Q: In the starting model, one tyrosine of this PqqD family protein from Lachnospiraceae is ringed by side chains of a nanobody. What are the sequences?

The target: METCRRVKIAVRRHVMYKRRERPYQKIKNDTRTLVLAGDQKSIIILNETAFVIWETCDGLNLRELVKKILELYKLPEEEYQATIENDCQNILTYLAENGLIKEYH

The starting nanobody: QVKLEESGGGLVQAGGSLRLSCAASGRTLSVWLMGWFRQTPGKERELVAAINTFLGTTHYADSVKGRFTISRDNAKSTVYLQMNSLKPEDTAVYYCAAELFSRVDYYWGPGTQVTVSS

Here is the predicted structure of the unmutated complex.
């Protein structure tokens, strides 16, 4: 279990993210955004943090993205790094599933 | 998981003031946004005020701007809504809401009734 997790993390270090352009519209009187998914038929909702990650992730790997997010939100690395890394990974998975980003090496 | 507890609702005359409190407990490190929504019977919940718990920046609905103020404690686990110059139109159930960094949905408190008379 731990060995498998360590290998999975090491492989993810080389994964880069490419932002895909998609039509979007900010919801009036709300912090959320409607986005046309990659299938060009489904409408998904991004909260502010997911939208920020979508804008920020282009050309970065997970470690670089987490560093930028910690800096952007002025979060101390020692306290927040693990939590933000996990949350970024979850958001990136969601964005990829909906065609808003792609992974490459 | 996050648990939210609101307090401070009640009955007040028009022109009066109330202060709502909402305390968060549980997985609070991921909570990046806290605030209040309100709802009247037969209508959707509407955003009233929110605070970015990481940065401290605030957002207000147009209908409450200049009258309501959202703030937070030093530990960033409790937020306050100071409601001044209350109007009968502000009568609603007020729900504390929290959003985790990785989530699109809100965690909700049980709600507290605010009633503005006359």
């Amino acid at each position: 279990m731990e060995t498998c997790r360590r290998v999975k993390i090491a492989v993810r270090r080389h994964v880069m993210y490419k932002r895909r352009e998609r039509p979007y519209q900010k919801i009036k009187n709300d912090t959320r955004t409607l986005v046309l998914a990659g299938d060009q038929k489904s409408i998904i909702i991004l909260n502010e943090t997911a939208f920020v990650i979508w804008e920020t992730c282009d050309g970065l790997n997970l470690r670089e993205l987490v560093k930028k997010i910690l800096e952007l939100y002025k979060l101390p690395e020692e306290e927040y790094q693990a939590t933000i890394e996990n949350d970024c990974q979850n958001i990136l998975t969601y964005l990829a599933e909906n065609g808003l980003i792609k992974e490459y090496h | 998981q996050v648990k939210l507890e609101e307090s401070g609702g009640g009955l007040v005359q028009a022109g009066g003031s109330l202060r709502l409190s909402c305390a968060a407990s549980g997985r609070t490190l991921s909570v990046w946004l806290m605030g209040w929504f309100r709802q009247t019977p037969g209508k959707e919940r509407e955003l009233v005020a929110a605070i970015n718990t990481f940065l401290g920046t605030t957002h207000y609905a147009d209908s409450v701007k200049g009258r309501f103020t959202i703030s937070r404690d030093n530990a960033k686990s409790t937020v306050y809504l100071q409601m001044n110059s209350l109007k009968p139109e502000d009568t609603a159930v007020y729900y504390c809401a929290a959003e985790l960094f990785s989530r699109v949905d809100y965690y909700w408190g049980p709600g507290t009734q605010v009633t503005v008379s006359s």

A: That tyrosine is target Y73, on a largely helical site. Numbering is sequential along each chain, not an antibody scheme. All structures and outcomes here are computed, not measured.

Q: Every swap is in the nanobody. In CDR3, F101 rests against target T49, I53, I69, Y73, I84, D87 and I91, and S102 against D87. What do F101L and S102E do?

A: They are predicted to weaken binding. L101 no longer reaches I69 or Y73, and E102 puts a negative charge beside D87. Poorer filling or repulsion could be responsible.

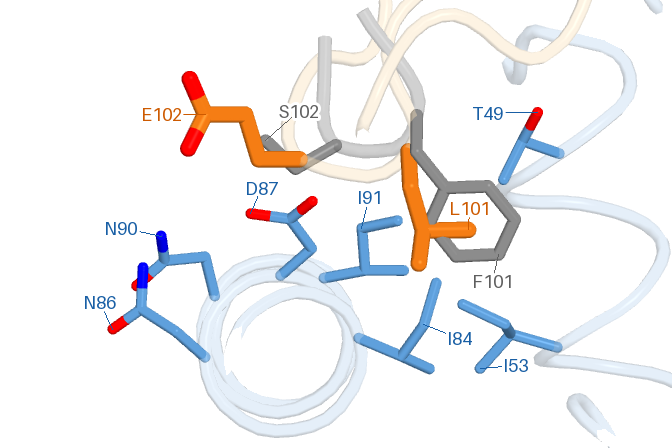
F101L and S102E near target I53, I84 and D87, with old side chains gray, new ones orange and target residues blue. Dashes in these pictures mark polar contacts in a single prediction; the text follows the consensus of the predictions, so the two can differ.

Q: L55, in CDR2, lies on target Y73 and K74. What about L55W?

A: Predicted binding weakens sharply, and the model cannot place the nanobody reliably. Tryptophan may be too bulky here.

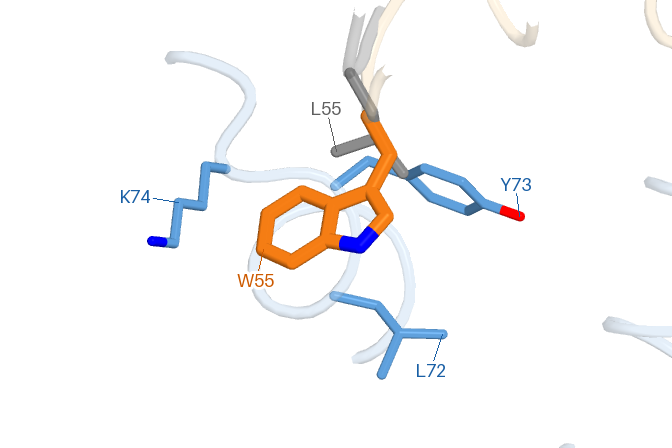
L55W beside target L72, Y73 and K74.

Q: In CDR3, V104 grazes target I45 and N47, and Y106 grazes D30 and T31. How do V104P and Y106R fare?

A: The pair is predicted to strengthen binding, making this the best design so far. R106 forms a salt bridge with target D30 and a hydrogen bond with T31, despite lying against the positive R32. P104 makes only light contact but may stiffen the loop. Either swap could contribute.

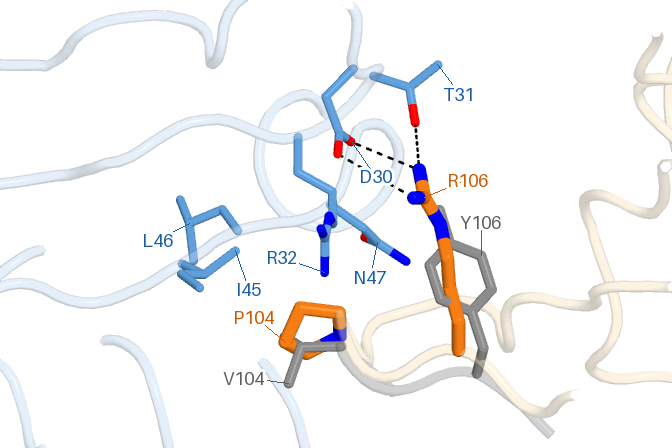
V104P and Y106R near target D30, T31, R32 and I45.

Q: From there, F54M and P104M? F54, in CDR2, touches target Y73 and L75, while P104 brushes R32, I45 and N47.

A: Binding is predicted to be much weaker. M54 keeps the same partners, but M104 shifts to target L46, N47, A50 and Y94. Trading rings for flexible chains may loosen both loops.

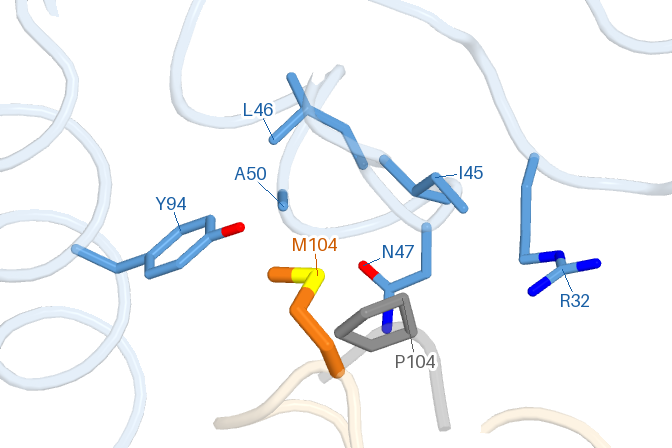
P104M among target L46, N47, A50 and Y94.

Q: S102 now touches target I91 and makes a backbone hydrogen bond to T49. What does S102G do?

A: It strengthens predicted binding and is carried forward. G102 keeps the T49 bond, and nanobody R27 regains a salt bridge with target D87. Without a side chain, the backbone may settle more comfortably.

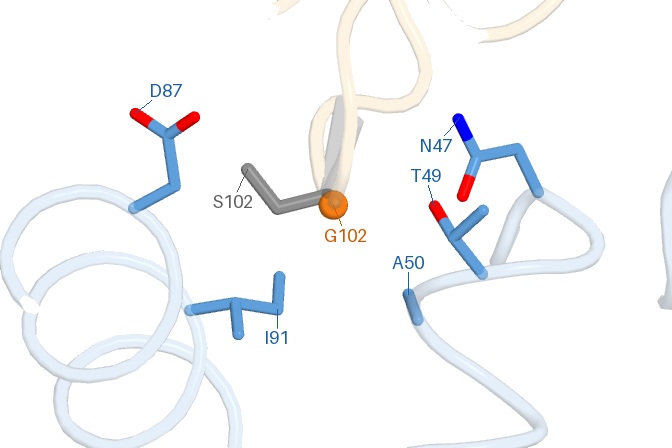
S102G near target T49, D87 and I91.

Q: T53 has no lasting target contact, F54 touches target Y73 and L75, and L100's backbone bonds to N47. What about T53V, F54W and L100R?

A: Together they are predicted to strengthen binding, giving the best design so far. W54 also reaches target Y80, V53 stays clear, and R100 keeps the backbone bond, though R27's salt bridge and F101's contact with Y73 go. Broader aromatic packing is a plausible cause, but no swap is isolated.

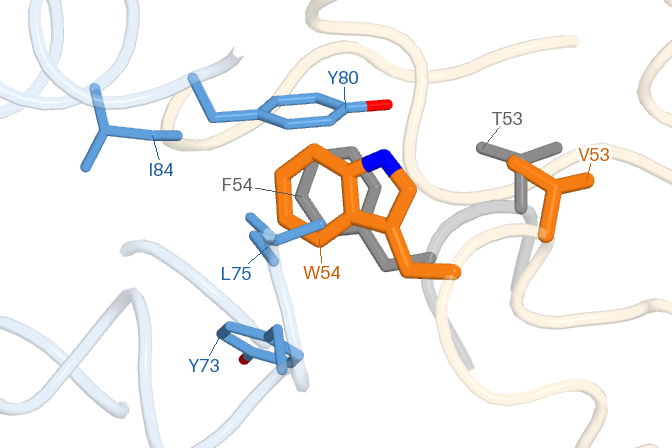
F54W and T53V near target Y73, L75 and Y80.

Q: W54 covers target Y73, L75 and Y80, and R106 pairs with D30. What happens with W54M and R106E?

A: A large weakening of binding is predicted, with no dependable pose. Methionine offers less surface, and glutamate could repel D30.

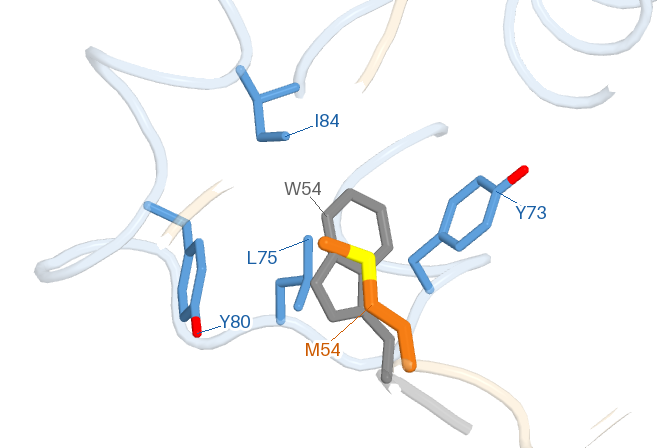
W54M near target Y73, L75 and Y80.

Q: And L55F, E99Q and G102A? L55 touches target Y73 and K74, E99 hydrogen-bonds to N47, and G102's backbone to T49.

A: These are predicted to weaken binding greatly, and the nanobody's placement becomes uncertain. Added bulk at 55 or 102 may crowd the interface, or E99's charge may matter.

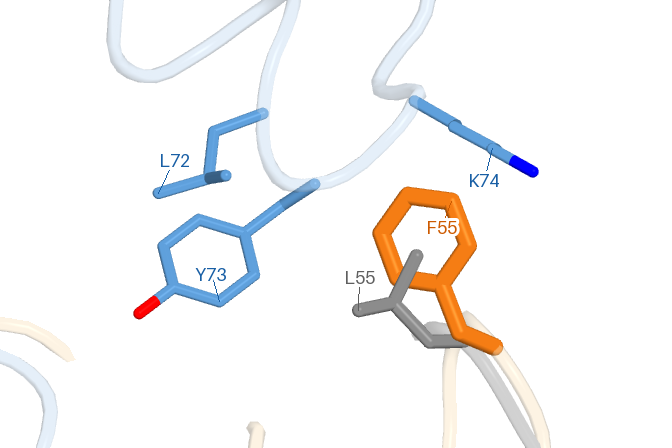
L55F overlaid on the earlier design's pose, beside target L72, Y73 and K74.

Q: N52 skims target Y73, F101 sits among T49, I53, I69, I84, D87 and C88, and R103's backbone bonds to N47. How about N52W, F101V and R103K?

A: Predicted binding is far weaker, with no trustworthy pose. Valine probably underfills F101's pocket, though W52 could also get in the way.

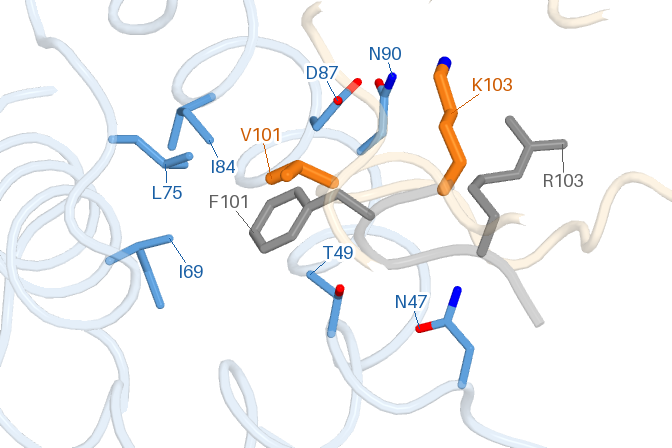
F101V and R103K near target N47, T49, I69 and I84.

Q: W32, in CDR1, lies over target E48 and T49, and E99 bonds to N47. What do W32S and E99L give?

A: The prediction is a steep loss of binding, without a settled pose. Serine cannot cover the same surface, and leucine's side chain cannot hydrogen-bond, so both may hurt.

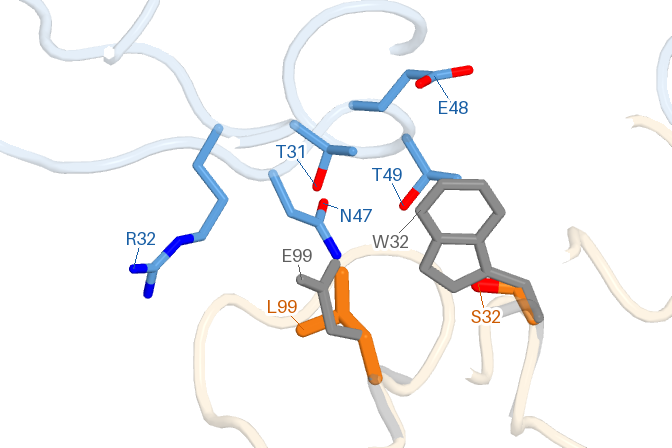
W32S and E99L overlaid on the earlier design's pose, near target N47, E48 and T49.

Q: F101 fills its pocket, while P104 now touches target I45 and bonds through its backbone to R32. What about F101L with P104N?

A: This design is predicted to weaken binding greatly. L101 keeps only target T49 and D87. N104 bonds to the backbone of I45 and N47, but E99 loses its N47 bond. New polar contacts apparently cannot offset the losses.

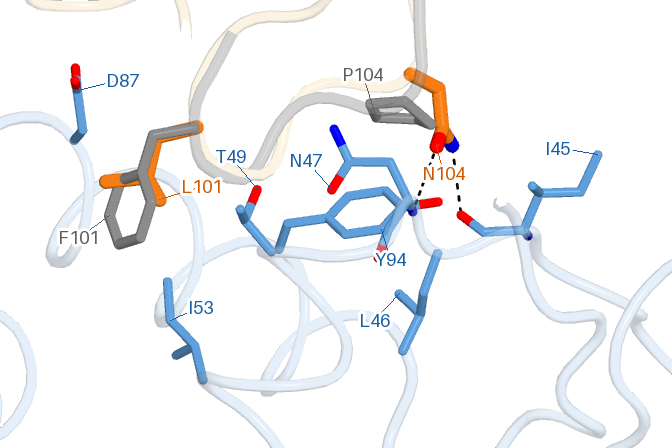
F101L and P104N near target I45, N47, T49 and D87.

Q: R103 holds target N47 through its backbone. What does R103Q do?

A: Predicted binding is essentially unchanged, so R103 stays. Q103 makes the same bond, suggesting that the charge matters little.

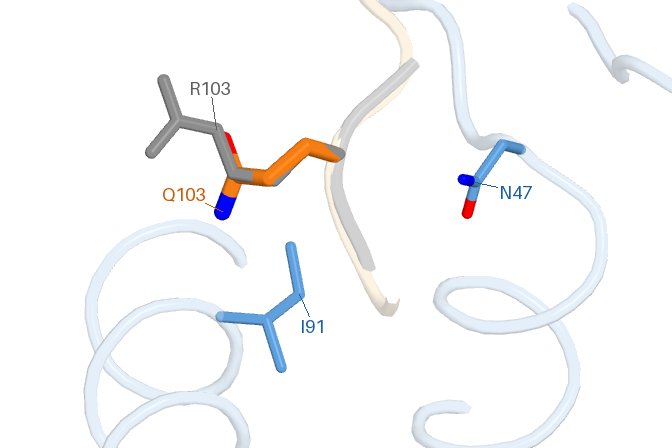
R103Q near target N47 and I91.

Q: And W32N, where the tryptophan covers target E48 and T49?

A: It is predicted to weaken binding. N32 only grazes T49, and nanobody E99 and R100 lose their bonds to target N47. The large ring seems to brace the neighboring contacts.

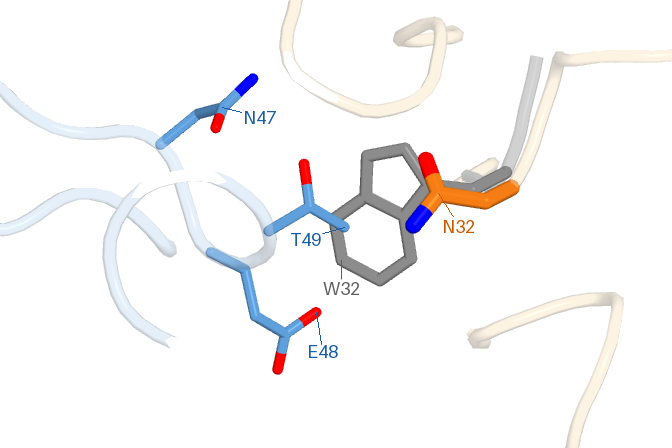
W32N beside target N47, E48 and T49.

Q: R106 bridges to target D30 and lies against R32. How does R106K fare?

A: Predicted binding weakens. K106 loses the salt bridge and the packing yet stays near R32's positive charge, and nanobody P104 loses its contacts. Arginine's reach and flat tip appear to matter beyond charge.

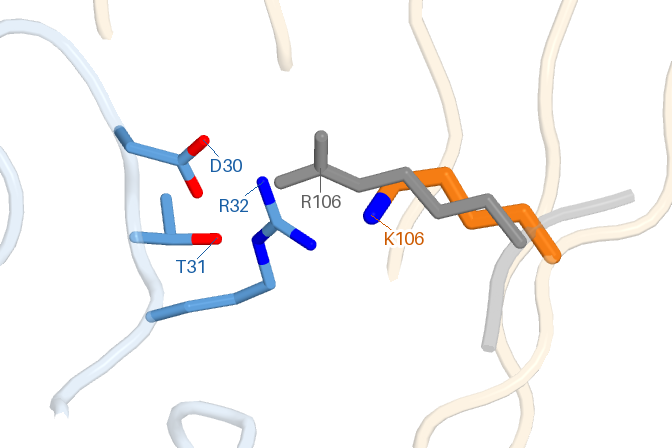
R106K near target D30, T31 and R32.

Q: S30 brushes target T83 and D87, E99 bonds to N47, and F101 occupies the pocket. What about S30Y, E99D and F101Y?

A: They are predicted to weaken binding severely, leaving the pose in doubt. Y101's hydroxyl may suit the greasy pocket poorly, Y30 may crowd, or D99 may fall short of N47.

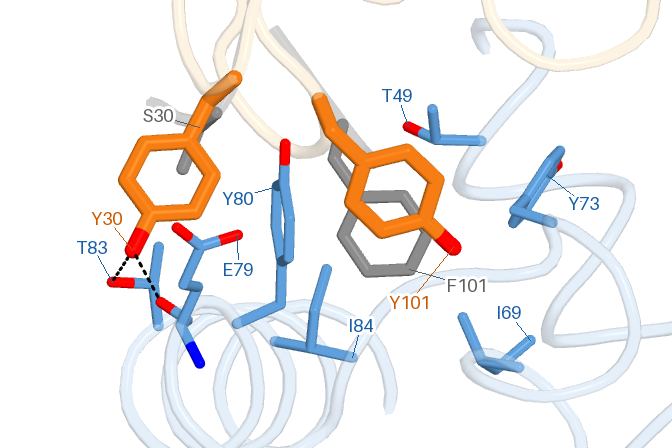
F101Y and S30Y near target T49, I69, T83 and I84.

Q: E99 and R103 both bond to target N47, and P104 contacts R32 and I45. What follows from E99H, R103W and P104L?

A: Much weaker binding is predicted. W103 keeps the backbone bond and adds one to target D87, but H99 and R100 let go of N47, and L104 moves to I91 and Y94. CDR3 seems to be pulled out of position.

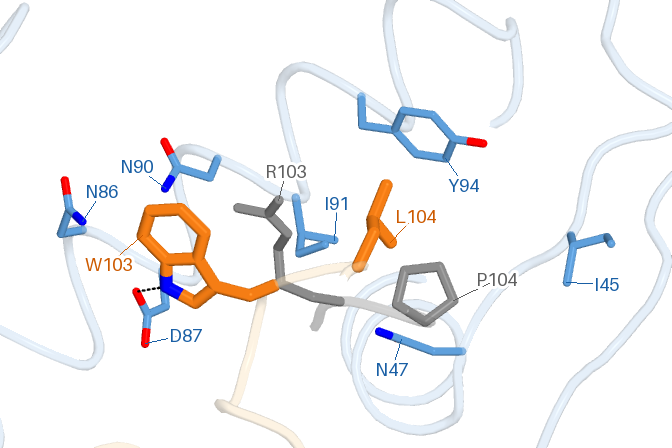
P104L and R103W near target N47, D87, I91 and Y94.

Q: With P104 on target R32 and I45, and R106 on D30 and R32, what do P104M and R106Y do?

A: The pair is predicted to weaken binding. M104 turns toward target L46 and Y94, and Y106 merely skims T31. Losing the hold on the D30 loop is a likely cause.

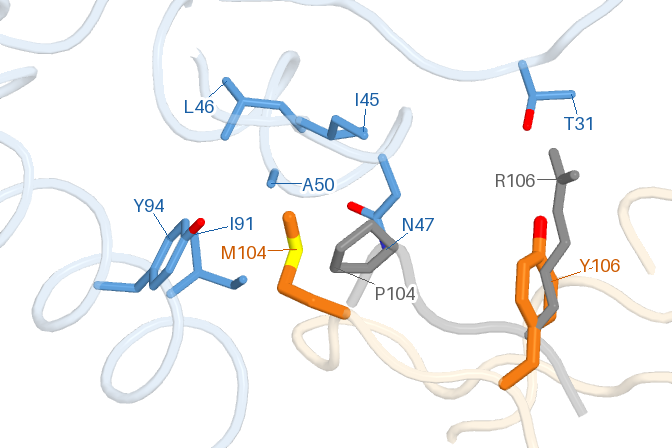
P104M and R106Y near target T31, L46 and Y94.

Q: L33, in CDR1, grazes target T31, and L55 rests on Y73 and K74. How about L33I and L55V?

A: Binding weakens in the prediction. I33 meets target E48, while V55 keeps Y73 but loses K74. Valine may be too short, though I33 could share the blame.

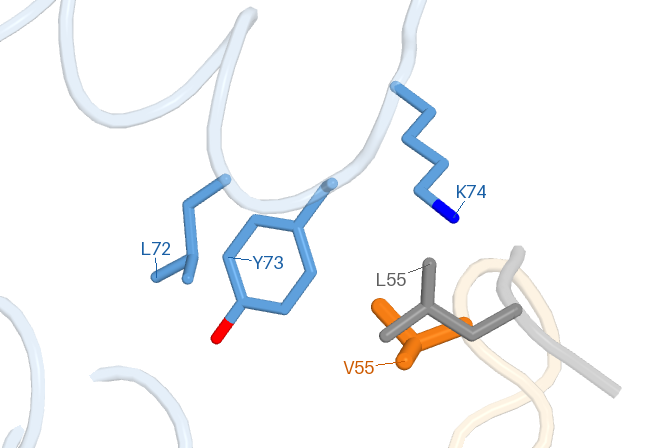
L55V beside target L72, Y73 and K74.

Q: Which design is best overall?

A: The one carrying T53V, F54W, L100R, S102G, V104P and Y106R. It is predicted to bind far more strongly than the start, with a confidently modelled interface.

Its sequence: QVKLEESGGGLVQAGGSLRLSCAASGRTLSVWLMGWFRQTPGKERELVAAINVWLGTTHYADSVKGRFTISRDNAKSTVYLQMNSLKPEDTAVYYCAAERFGRPDRYWGPGTQVTVSS

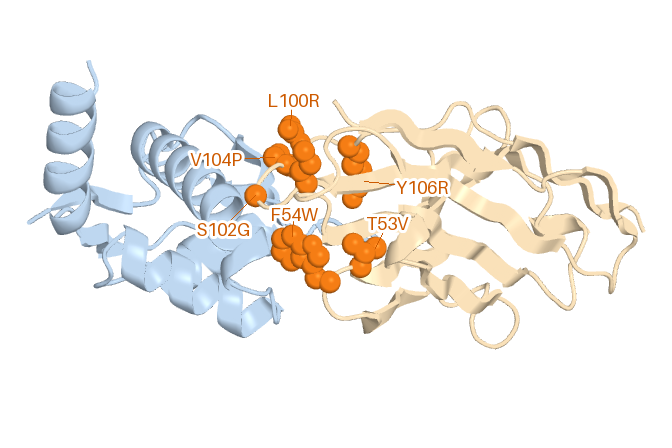
The final complex, with the target pale blue, the nanobody pale orange and side chains that differ from the start as orange spheres.

Q: What does this target want from a binder?

A: The predictions favor phenylalanine at nanobody position 101, in the pocket lined by target I53, I69 and I84. Around it they favor tryptophan at 32 over E48 and T49, a large aromatic at 54 against Y73, L75 and Y80, and a mid-sized leucine at 55.

Target N47 and T49 take hydrogen bonds from E99 and the CDR3 backbone, with glycine preferred at 102 and glutamine tolerated at 103. Proline at 104 and arginine at 106 hold the target's D30 to R32 loop.

The clearest things to avoid are a small residue at 32, tryptophan at 55 and lysine at 106. Replacing E99, F101 or P104 also looks unfavorable, although those swaps always come with others.